# Nanobody design against an IPT/TIG domain-containing protein

The target is an IPT/TIG domain-containing protein from a marine sediment metagenome, and the sequence used may be a single domain of it.

Target: MGVKIGELTIALNGSNSSAISGRTLRTLSSIMIVAPAALDGTVTVQVPDGIGSSPTWVNLTRPSGSAAGHVDVTIGSSKAIILDSVPAHGLRVSSAASEDPAKVFPIFGEEKAHQ

Starting nanobody (VHH): QVQLQESGGGLVQAGGSLTLSCAVSGLISTIKAYGWFRQAPGKEREFVAAIRSRSGITYYTDSVKGRFTISRDNAKNTVFLQMNSLKPEDTAVYYCAAIEIVKKDNSFGPEDFDYWGQGTQVTVSS

The predicted pose of the binder on its target:
């Protein structure tokens, strides 16, 4: 299950959440993101395309199970996802719609084992 | 489906007031915002006001700010447009509309709305 490490919030009338820093993410072997009820739009998980204070955010994908493709990682209302390959540079969630009310996504993480 | 029916239009003198009503029926649980649009003869349909169905946050076009108020009676599924300090330039057919998804930028164009009423005429005489 891991320890709660924070929350990602999509503010009222917003579509993009705050972000988890790469520094935090690099301490984790896995992360779980929990969606609230009643999301207005499809919510994707996004990662930055580089390092810096104002990166371009792109959708995280996963293999689709078909030979041809990858699909966006999404989170349904009142569901959770687990990322066992934790992004190294940043993480946020993004809605395809303007969210009303604000939506809060609790975040849980497992720390990497010492060697 | 959602049905919208406007009422309350009519003739009013400049400086006067009028309240438009929009009765909303059908599968309304999917609606995220309601809006009022208007269309004067020979002009394109333009945004007037919108209200979020859940939070009640309102939006107005600049020419009506301070004069018009959009509101909603949740118990009766009715949307209102209170129009004060009316000007001849406000003369138009007023349309009630509803939308199932609000765009990321929170803008409201006629192409974004899924359901429309038949319209009610408002005429402001000088």
């Amino acid at each position: 299950m891991g320890v709660k490490i924070g929350e990602l919030t999509i503010a009222l009338n917003g579509s993009n959440s705050s972000a988890i820093s790469g520094r935090t993410l690099r301490t984790l072997s896995s992360i779980m993101i929990v969606a609230p009820a009643a999301l207005d739009g499809t919510v994707t998980v996004q990662v930055p395309d580089g390092i810096g204070s104002s990166p371009t955010w792109v959708n995280l994908t996963r293999p689709s199970g078909s030979a041809a493709g990858h699909v966006d990682v999404t989170i349904g209302s009142s569901k959770a996802i687990i990322l066992d390959s934790v992004p190294a540079h940043g993480l946020r969630v993004s809605s395809a719609a303007s969210e009303d009310p604000a939506k809060v996504f609790p975040i849980f993480g497992e720390e990497k084992a010492h060697q | 489906q959602v049905q919208l029916q406007e009422s309350g239009g009519g003739l009013v003198q400049a400086g006067g007031s009028l309240t438009l009503s929009c009765a909303v029926s059908g599968l309304i649980s999917t609606i995220k915002a309601y809006g009022w649009f208007r269309q004067a003869p020979g002009k394109e349909r333009e945004f007037v006001a919108a209200i979020r169905s859940r939070s009640g946050i309102t939006y107005y076009t600049d020419s009506v700010k301070g004069r018009f108020t959009i509101s909603r009676d949740n118990a009766k599924n009715t949307v209102f447009l209170q129009m004060n300090s009316l000007k001849p330039e406000d003369t138009a057919v007023y349309y009630c509309a509803a939308i199932e998804i609000v765009k990321k930028d929170n803008s409201f164009g006629p192409e974004d709305f899924d359901y429309w009423g038949q319209g009610t005429q408002v005429t402001v005489s000088s």

Residues are numbered sequentially along each chain, not by an antibody scheme. The site on the target is mostly loop: L12, N13, S15, N16, D40 and the stretch from A96 to P101, with S94 and S95 in a neighboring strand.

In the starting nanobody, K32 of CDR1 forms a salt bridge with target D40. CDR2 meets target L12, N13, S98, D100 and P101, while CDR3 lies along target A96 to S98 and reaches N13 and S15. Each round edits the best design so far, called the working design, and is compared with it. All structures and outcomes here are model predictions, untested by experiment.

## Round 1: K32Y and K104G

Together, K32Y in CDR1 and K104G in CDR3 are predicted to be very harmful. The variant has no reliable pose, so its contacts are unknown. Tyrosine cannot reproduce the salt bridge from binder K32 to target D40, and glycine removes the chain that rests against target S15, A96 and A97. Either loss could be responsible, and neither edit is kept.

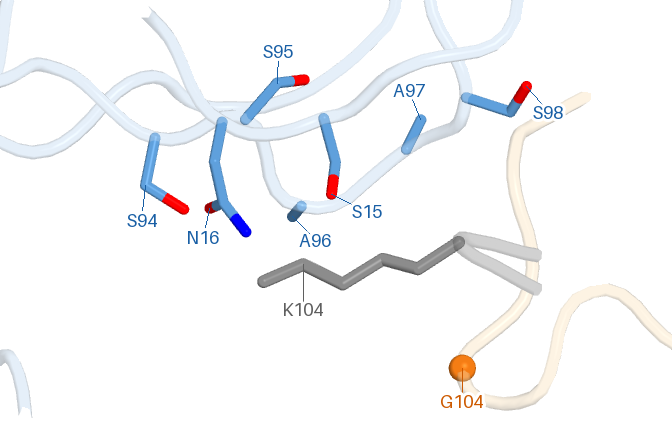
K104G, laid onto the earlier design's pose near target S15, N16 and S94 to S98, with the old side chain gray, the new one orange and target residues blue. Here and below, any dashes link polar atoms that lie close in one sampled model; the text follows the consensus of the predictions, so the two can differ.

## Round 2: Y59W

Y59W in CDR2 is predicted to be neutral. The tyrosine hydrogen-bonds to target N13, whereas the tryptophan only grazes it. That bond therefore appears dispensable, at least with another aromatic ring in place. The working design retains Y59.

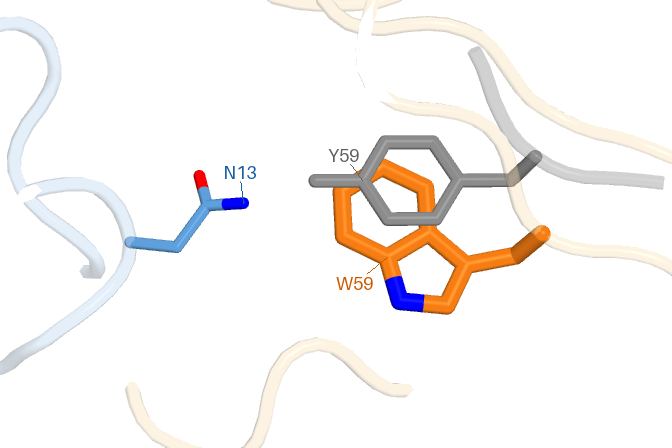
Y59W beside target N13.

## Round 3: N106D

N106D in CDR3 is predicted to impair binding. The asparagine hydrogen-bonds to target S98 and to the backbone of target N13; with aspartate, the model finds no dependable pose. Aspartate has nearly the same shape, but its side chain cannot donate a hydrogen bond and brings negative charge to an already acidic site. Either difference could explain the result, and N106 stays.

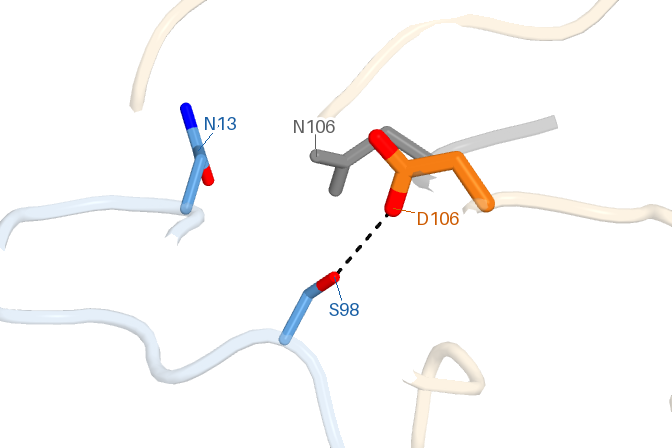
N106D with target N13 and S98.

## Round 4: E100K and K104R

The variant with E100K and K104R, both in CDR3, is predicted to bind better. Binder position 100 has no lasting contact with the target as either residue. R104 preserves the lysine's packing against target S15, A96 and A97, and adds hydrogen bonds to N16, S94 and the backbone of S95. Binder S55 also gains a backbone hydrogen bond to target D100.

Arginine's broad guanidinium group can donate to several partners at once, which plausibly suits this polar patch. However, E100K makes the binder more positive and could help from a distance, so the credit cannot be divided. Both edits enter the working design.

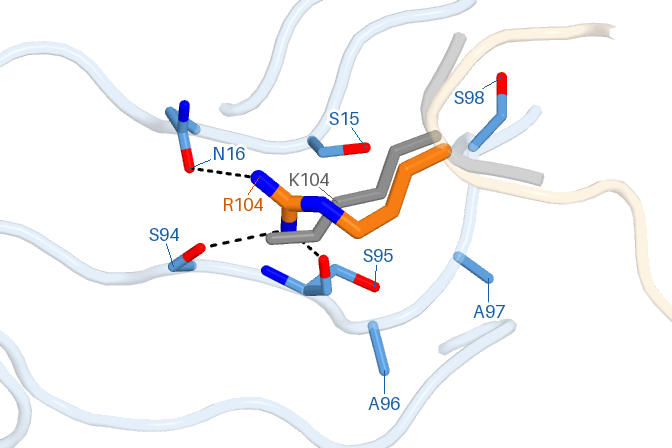
K104R among target S15, N16 and S94 to S98.

## Round 5: R104F

R104F is predicted to be deleterious. Phenylalanine still lies against target A96 and A97, and its backbone bonds to that of A96, but the contacts with target S15, N16, S94 and S95 disappear. Other contacts shift too: binder S55 trades its bonds to target D100 for one to N13, while binder K32 and R54 form polar contacts with target D100. Bulk alone seems a poor substitute for arginine's reach and hydrogen bonding, so R104 remains.

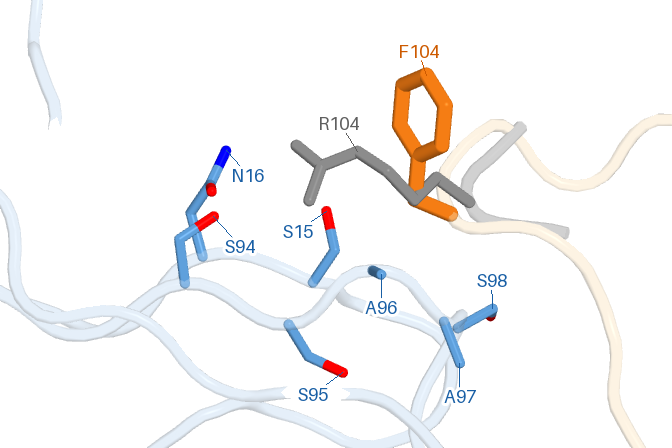
R104F with target S15, N16 and S94 to S98.

## Round 6: I101V and N106M

Combining I101V and N106M in CDR3 is predicted to be harmful. Binder position 101 remains marginal, brushing target A97 before and both D40 and A97 after. M106 makes no stable contact, giving up the asparagine's bonds to target N13 and S98. Binder R104 also loses target N16 and A97, though it gains a backbone bond with A96.

Together with round 3, this suggests that position 106 needs a neutral polar side chain, although I101V may share the blame. Both edits are dropped.

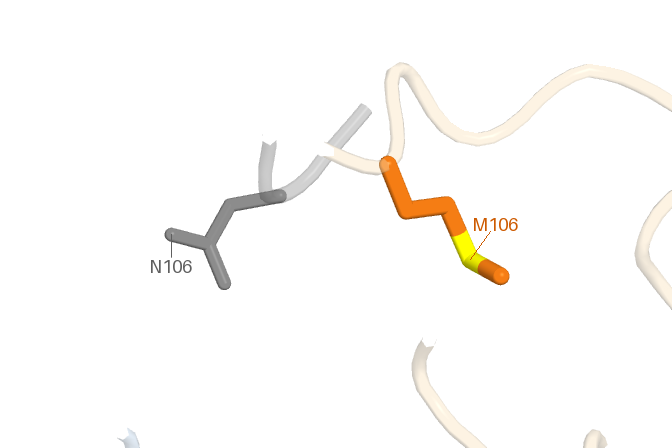
N106M, with the old binder laid onto the new pose and no target residue near enough to draw.

## Round 7: R54V

R54V in CDR2 is predicted to improve binding. In the working design, R54 leans against target D100 without forming a salt bridge, and valine keeps that contact. Nearby, binder R52 gains a salt bridge with target D40. One interpretation is that a compact side chain provides the same packing while removing a flexible, like-charged neighbor of R52. V54 is carried forward.

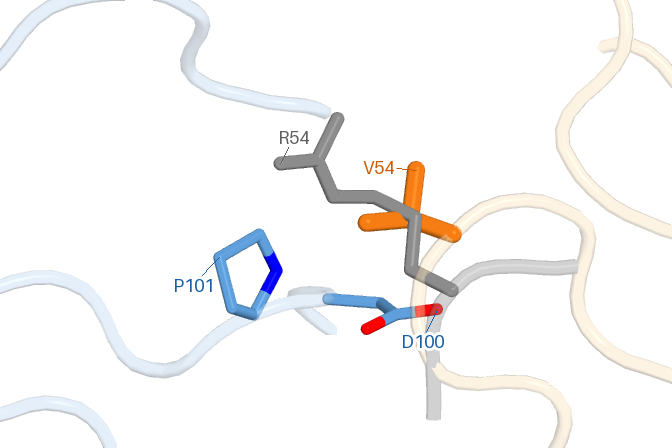
R54V next to target D100 and P101.

## Round 8: V102L

With V102L in CDR3, the nanobody is predicted to bind worse. Both residues sit against target S98 and pair with it backbone to backbone, and binder V54 even gains a backbone bond to target D100. The contacts do not explain the decline. Valine's preference for an extended backbone may matter, and it is retained.

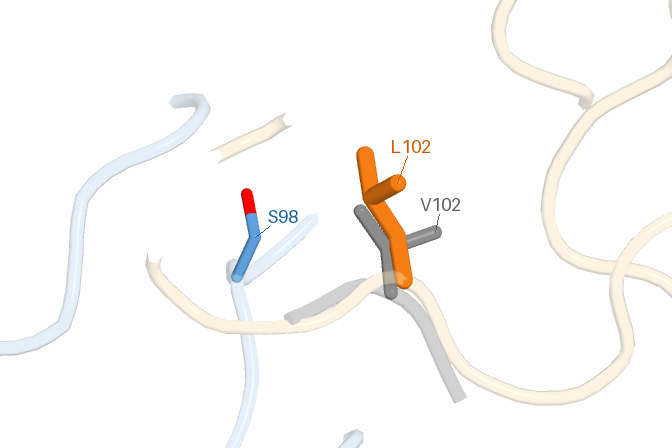
V102L against target S98.

## Round 9: R52N and K103N

R52N in CDR2, paired with K103N in CDR3, is predicted to impair binding severely, and the variant cannot be placed with confidence. In the working design, R52 forms salt bridges with target D40 and D100 and hydrogen bonds with N13 and S98. Binder K103 has only a glancing contact with target S98.

Asparagine is too short and lacks the charge to take over arginine's role, making R52N the likelier cause. Each edit removes a positive charge, however, and neither is tested alone. The working design is unchanged.

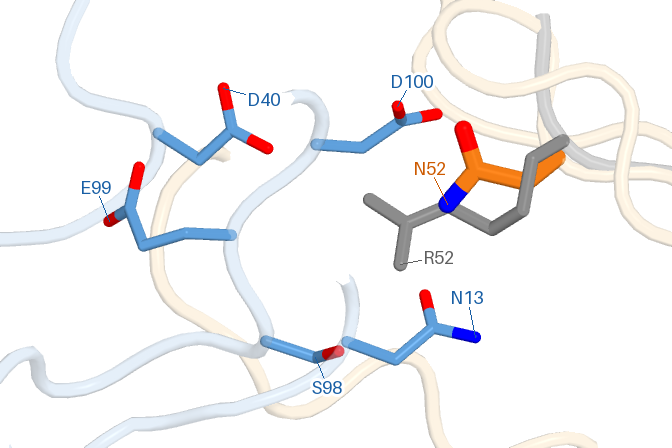
R52N, laid onto the earlier design's pose, with target N13, D40, S98, E99 and D100.

## Round 10: I57Y

I57Y in CDR2 is predicted to be beneficial. Isoleucine contacts only target L12, whereas tyrosine covers both L12 and N13. Binder V54 also gains a backbone bond to target D100 and packing against P101. A broad, flat ring probably suits this surface because it can lie across a hydrophobic side chain and the amide beside it. Y57 joins the working design.

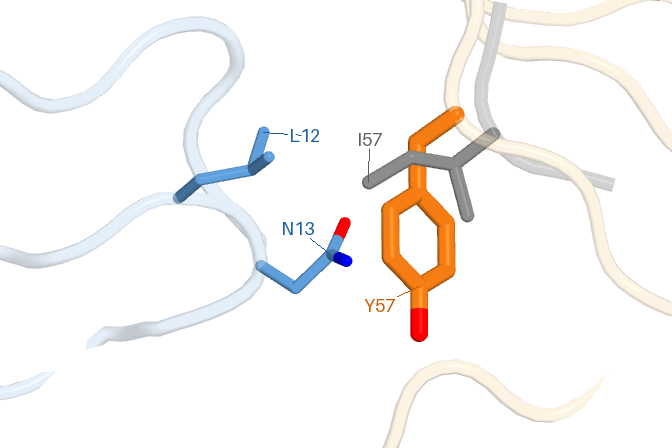
I57Y beside target L12 and N13.

## Round 11: G109Y

G109Y in CDR3 is predicted to be harmless but brings no gain. Neither residue makes a persistent contact with the target, so the added ring apparently has nothing to engage. G109 stays.

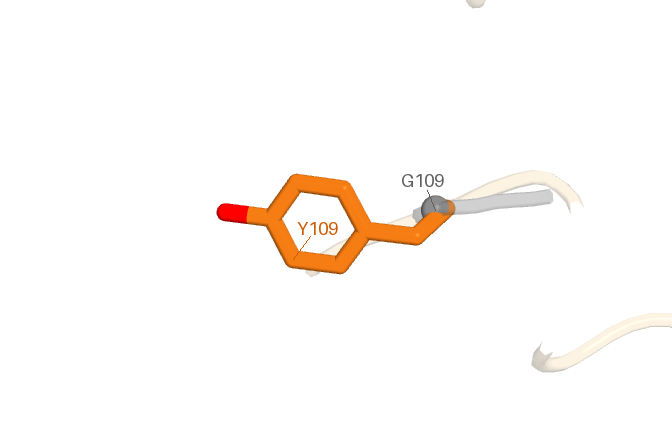
G109Y, with no target residue close enough to show.

## Round 12: Y59W and G109Y

Applied together, Y59W and G109Y are predicted to be neutral. W59 replaces the tyrosine's hydrogen bond to target N13 with packing against the same residue, and Y109 again stays off the target. Binder R52 gains packing against target S98 but loses its salt bridges with D40 and D100. The level outcome cautions against treating those bridges as indispensable. Neither edit is adopted.

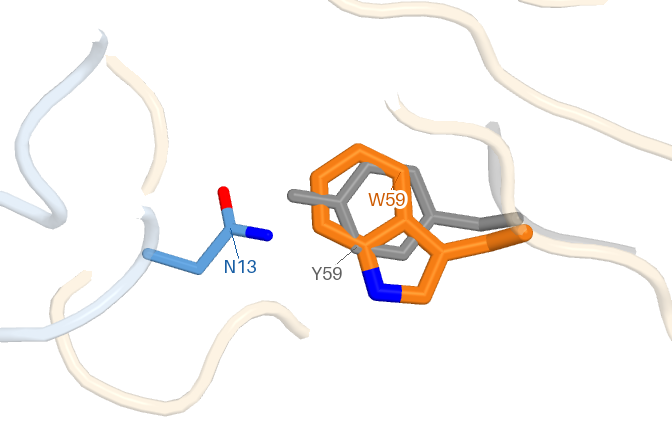
Y59W with target N13.

## Round 13: I99A

I99A in CDR3 is predicted to leave binding essentially unchanged. Binder position 99 has no sustained target contact before or after, although binder I101 now settles against target A97. The isoleucine seems to contribute little to the interface, but with nothing gained by trimming it, it is kept.

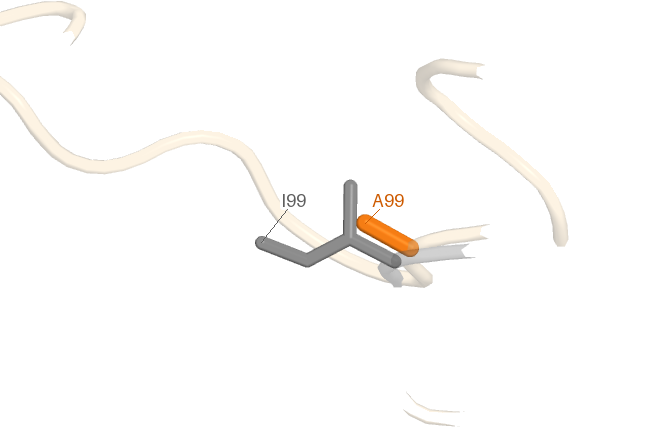
I99A, with no target residue within drawing range.

## Round 14: S53K

The CDR2 edit S53K is predicted to be neutral. Like serine, lysine only skims target D100 and forms no salt bridge, while binder V54 loses contact with target P101. A positive charge near an acidic residue does not appear to be enough on its own. S53 remains.

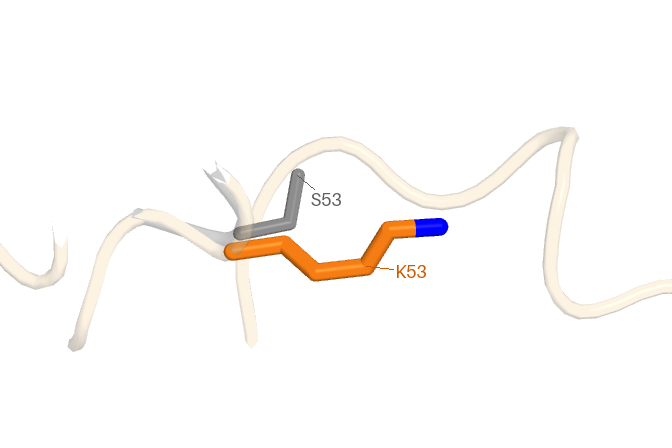
S53K, with no target residue near enough to be drawn.

## Round 15: Y57R and I101L

The variant carrying Y57R in CDR2 and I101L in CDR3 is predicted to bind worse. R57 loses target L12 and keeps only a faint contact with N13, while binder L101 packs more firmly against target A97 than isoleucine does. Losing the ring probably outweighs that gain, though the edits are not separated here. Both are discarded.

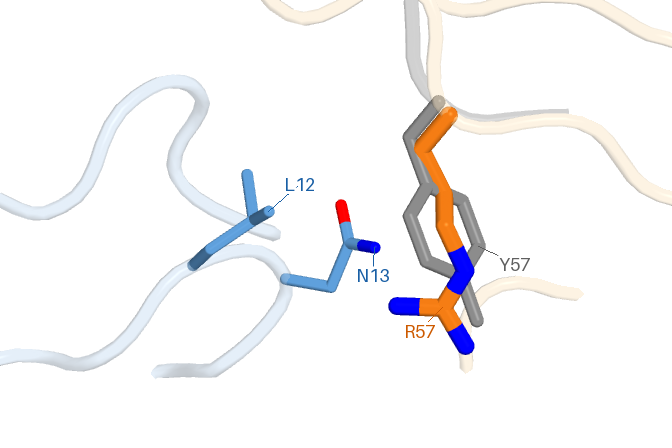
Y57R near target L12 and N13.

## Round 16: Y57M

On its own, Y57M is predicted to be deleterious. Methionine reaches target L12 but not N13, much like the original isoleucine. Of the residues tried at binder position 57, only tyrosine covers both, which suggests that its shape matters beyond simple hydrophobicity. Y57 stays.

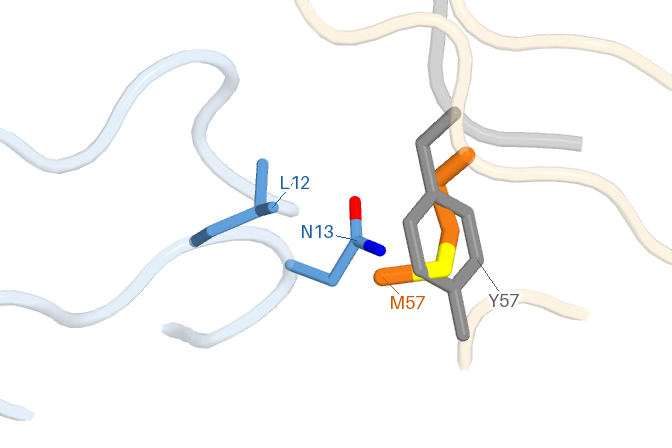
Y57M with target L12 and N13.

## Round 17: S55K and V102I

S55K in CDR2 together with V102I in CDR3 is predicted to be highly deleterious, leaving no trustworthy pose. Binder S55 fits against target L12 and hydrogen-bonds to target D100 through both its side chain and its backbone, a spot that may be too tight for lysine. V102I enlarges a residue lying against target S98, where leucine also fares worse. Either edit or both could be responsible, and neither is kept.

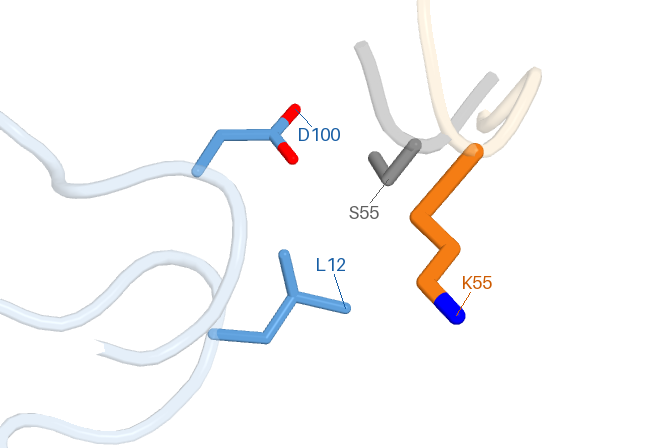
S55K with target L12 and D100.

## The final design

The best design overall is the working design from round 10, which carries R54V, I57Y, E100K and K104R. It is predicted to bind far better than the starting nanobody, and its interface is modelled with confidence.

Final nanobody: QVQLQESGGGLVQAGGSLTLSCAVSGLISTIKAYGWFRQAPGKEREFVAAIRSVSGYTYYTDSVKGRFTISRDNAKNTVFLQMNSLKPEDTAVYYCAAIKIVKRDNSFGPEDFDYWGQGTQVTVSS

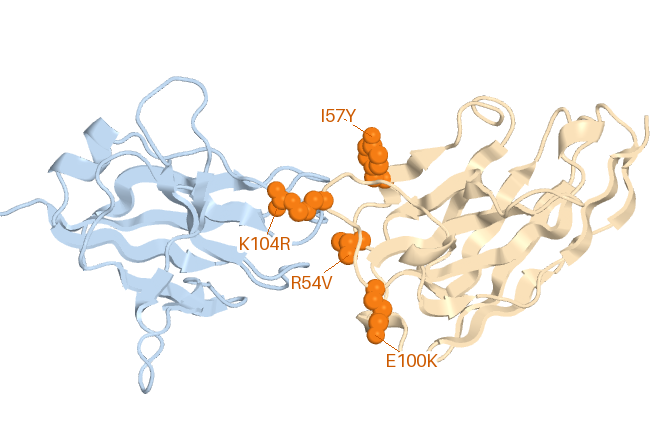
The whole final complex, with the target pale blue, the binder pale orange and side chains that differ from the start as orange spheres.

## What this target wants from a binder

The predictions favor positive residues facing the target's acidic loops: binder K32 at target D40, and binder R52 reaching target D40, D100, N13 and S98. Both are replaced only in paired edits, so their individual importance is inferred.

Elsewhere in CDR2, they favor a compact valine at 54 against target D100 and P101, a small hydrogen-bonding serine at 55 (also changed only in a pair), and tyrosine at 57 across target L12 and N13. Binder position 59 accepts tyrosine or tryptophan.

In CDR3, they favor valine at 102 along target S98, asparagine at 106 linking target N13 and S98, and arginine at 104, which lies over target S15, A96 and A97 and bonds to N16, S94 and S95. K100 accompanies that arginine but has no steady contact of its own.

The predictions argue against stripping the basic contact residues, enlarging binder positions 55 or 102, giving up the ring at 57, using phenylalanine at 104, or placing an acidic or hydrophobic residue at 106. The edits tried at binder positions 53, 99 and 109 are predicted to make little difference.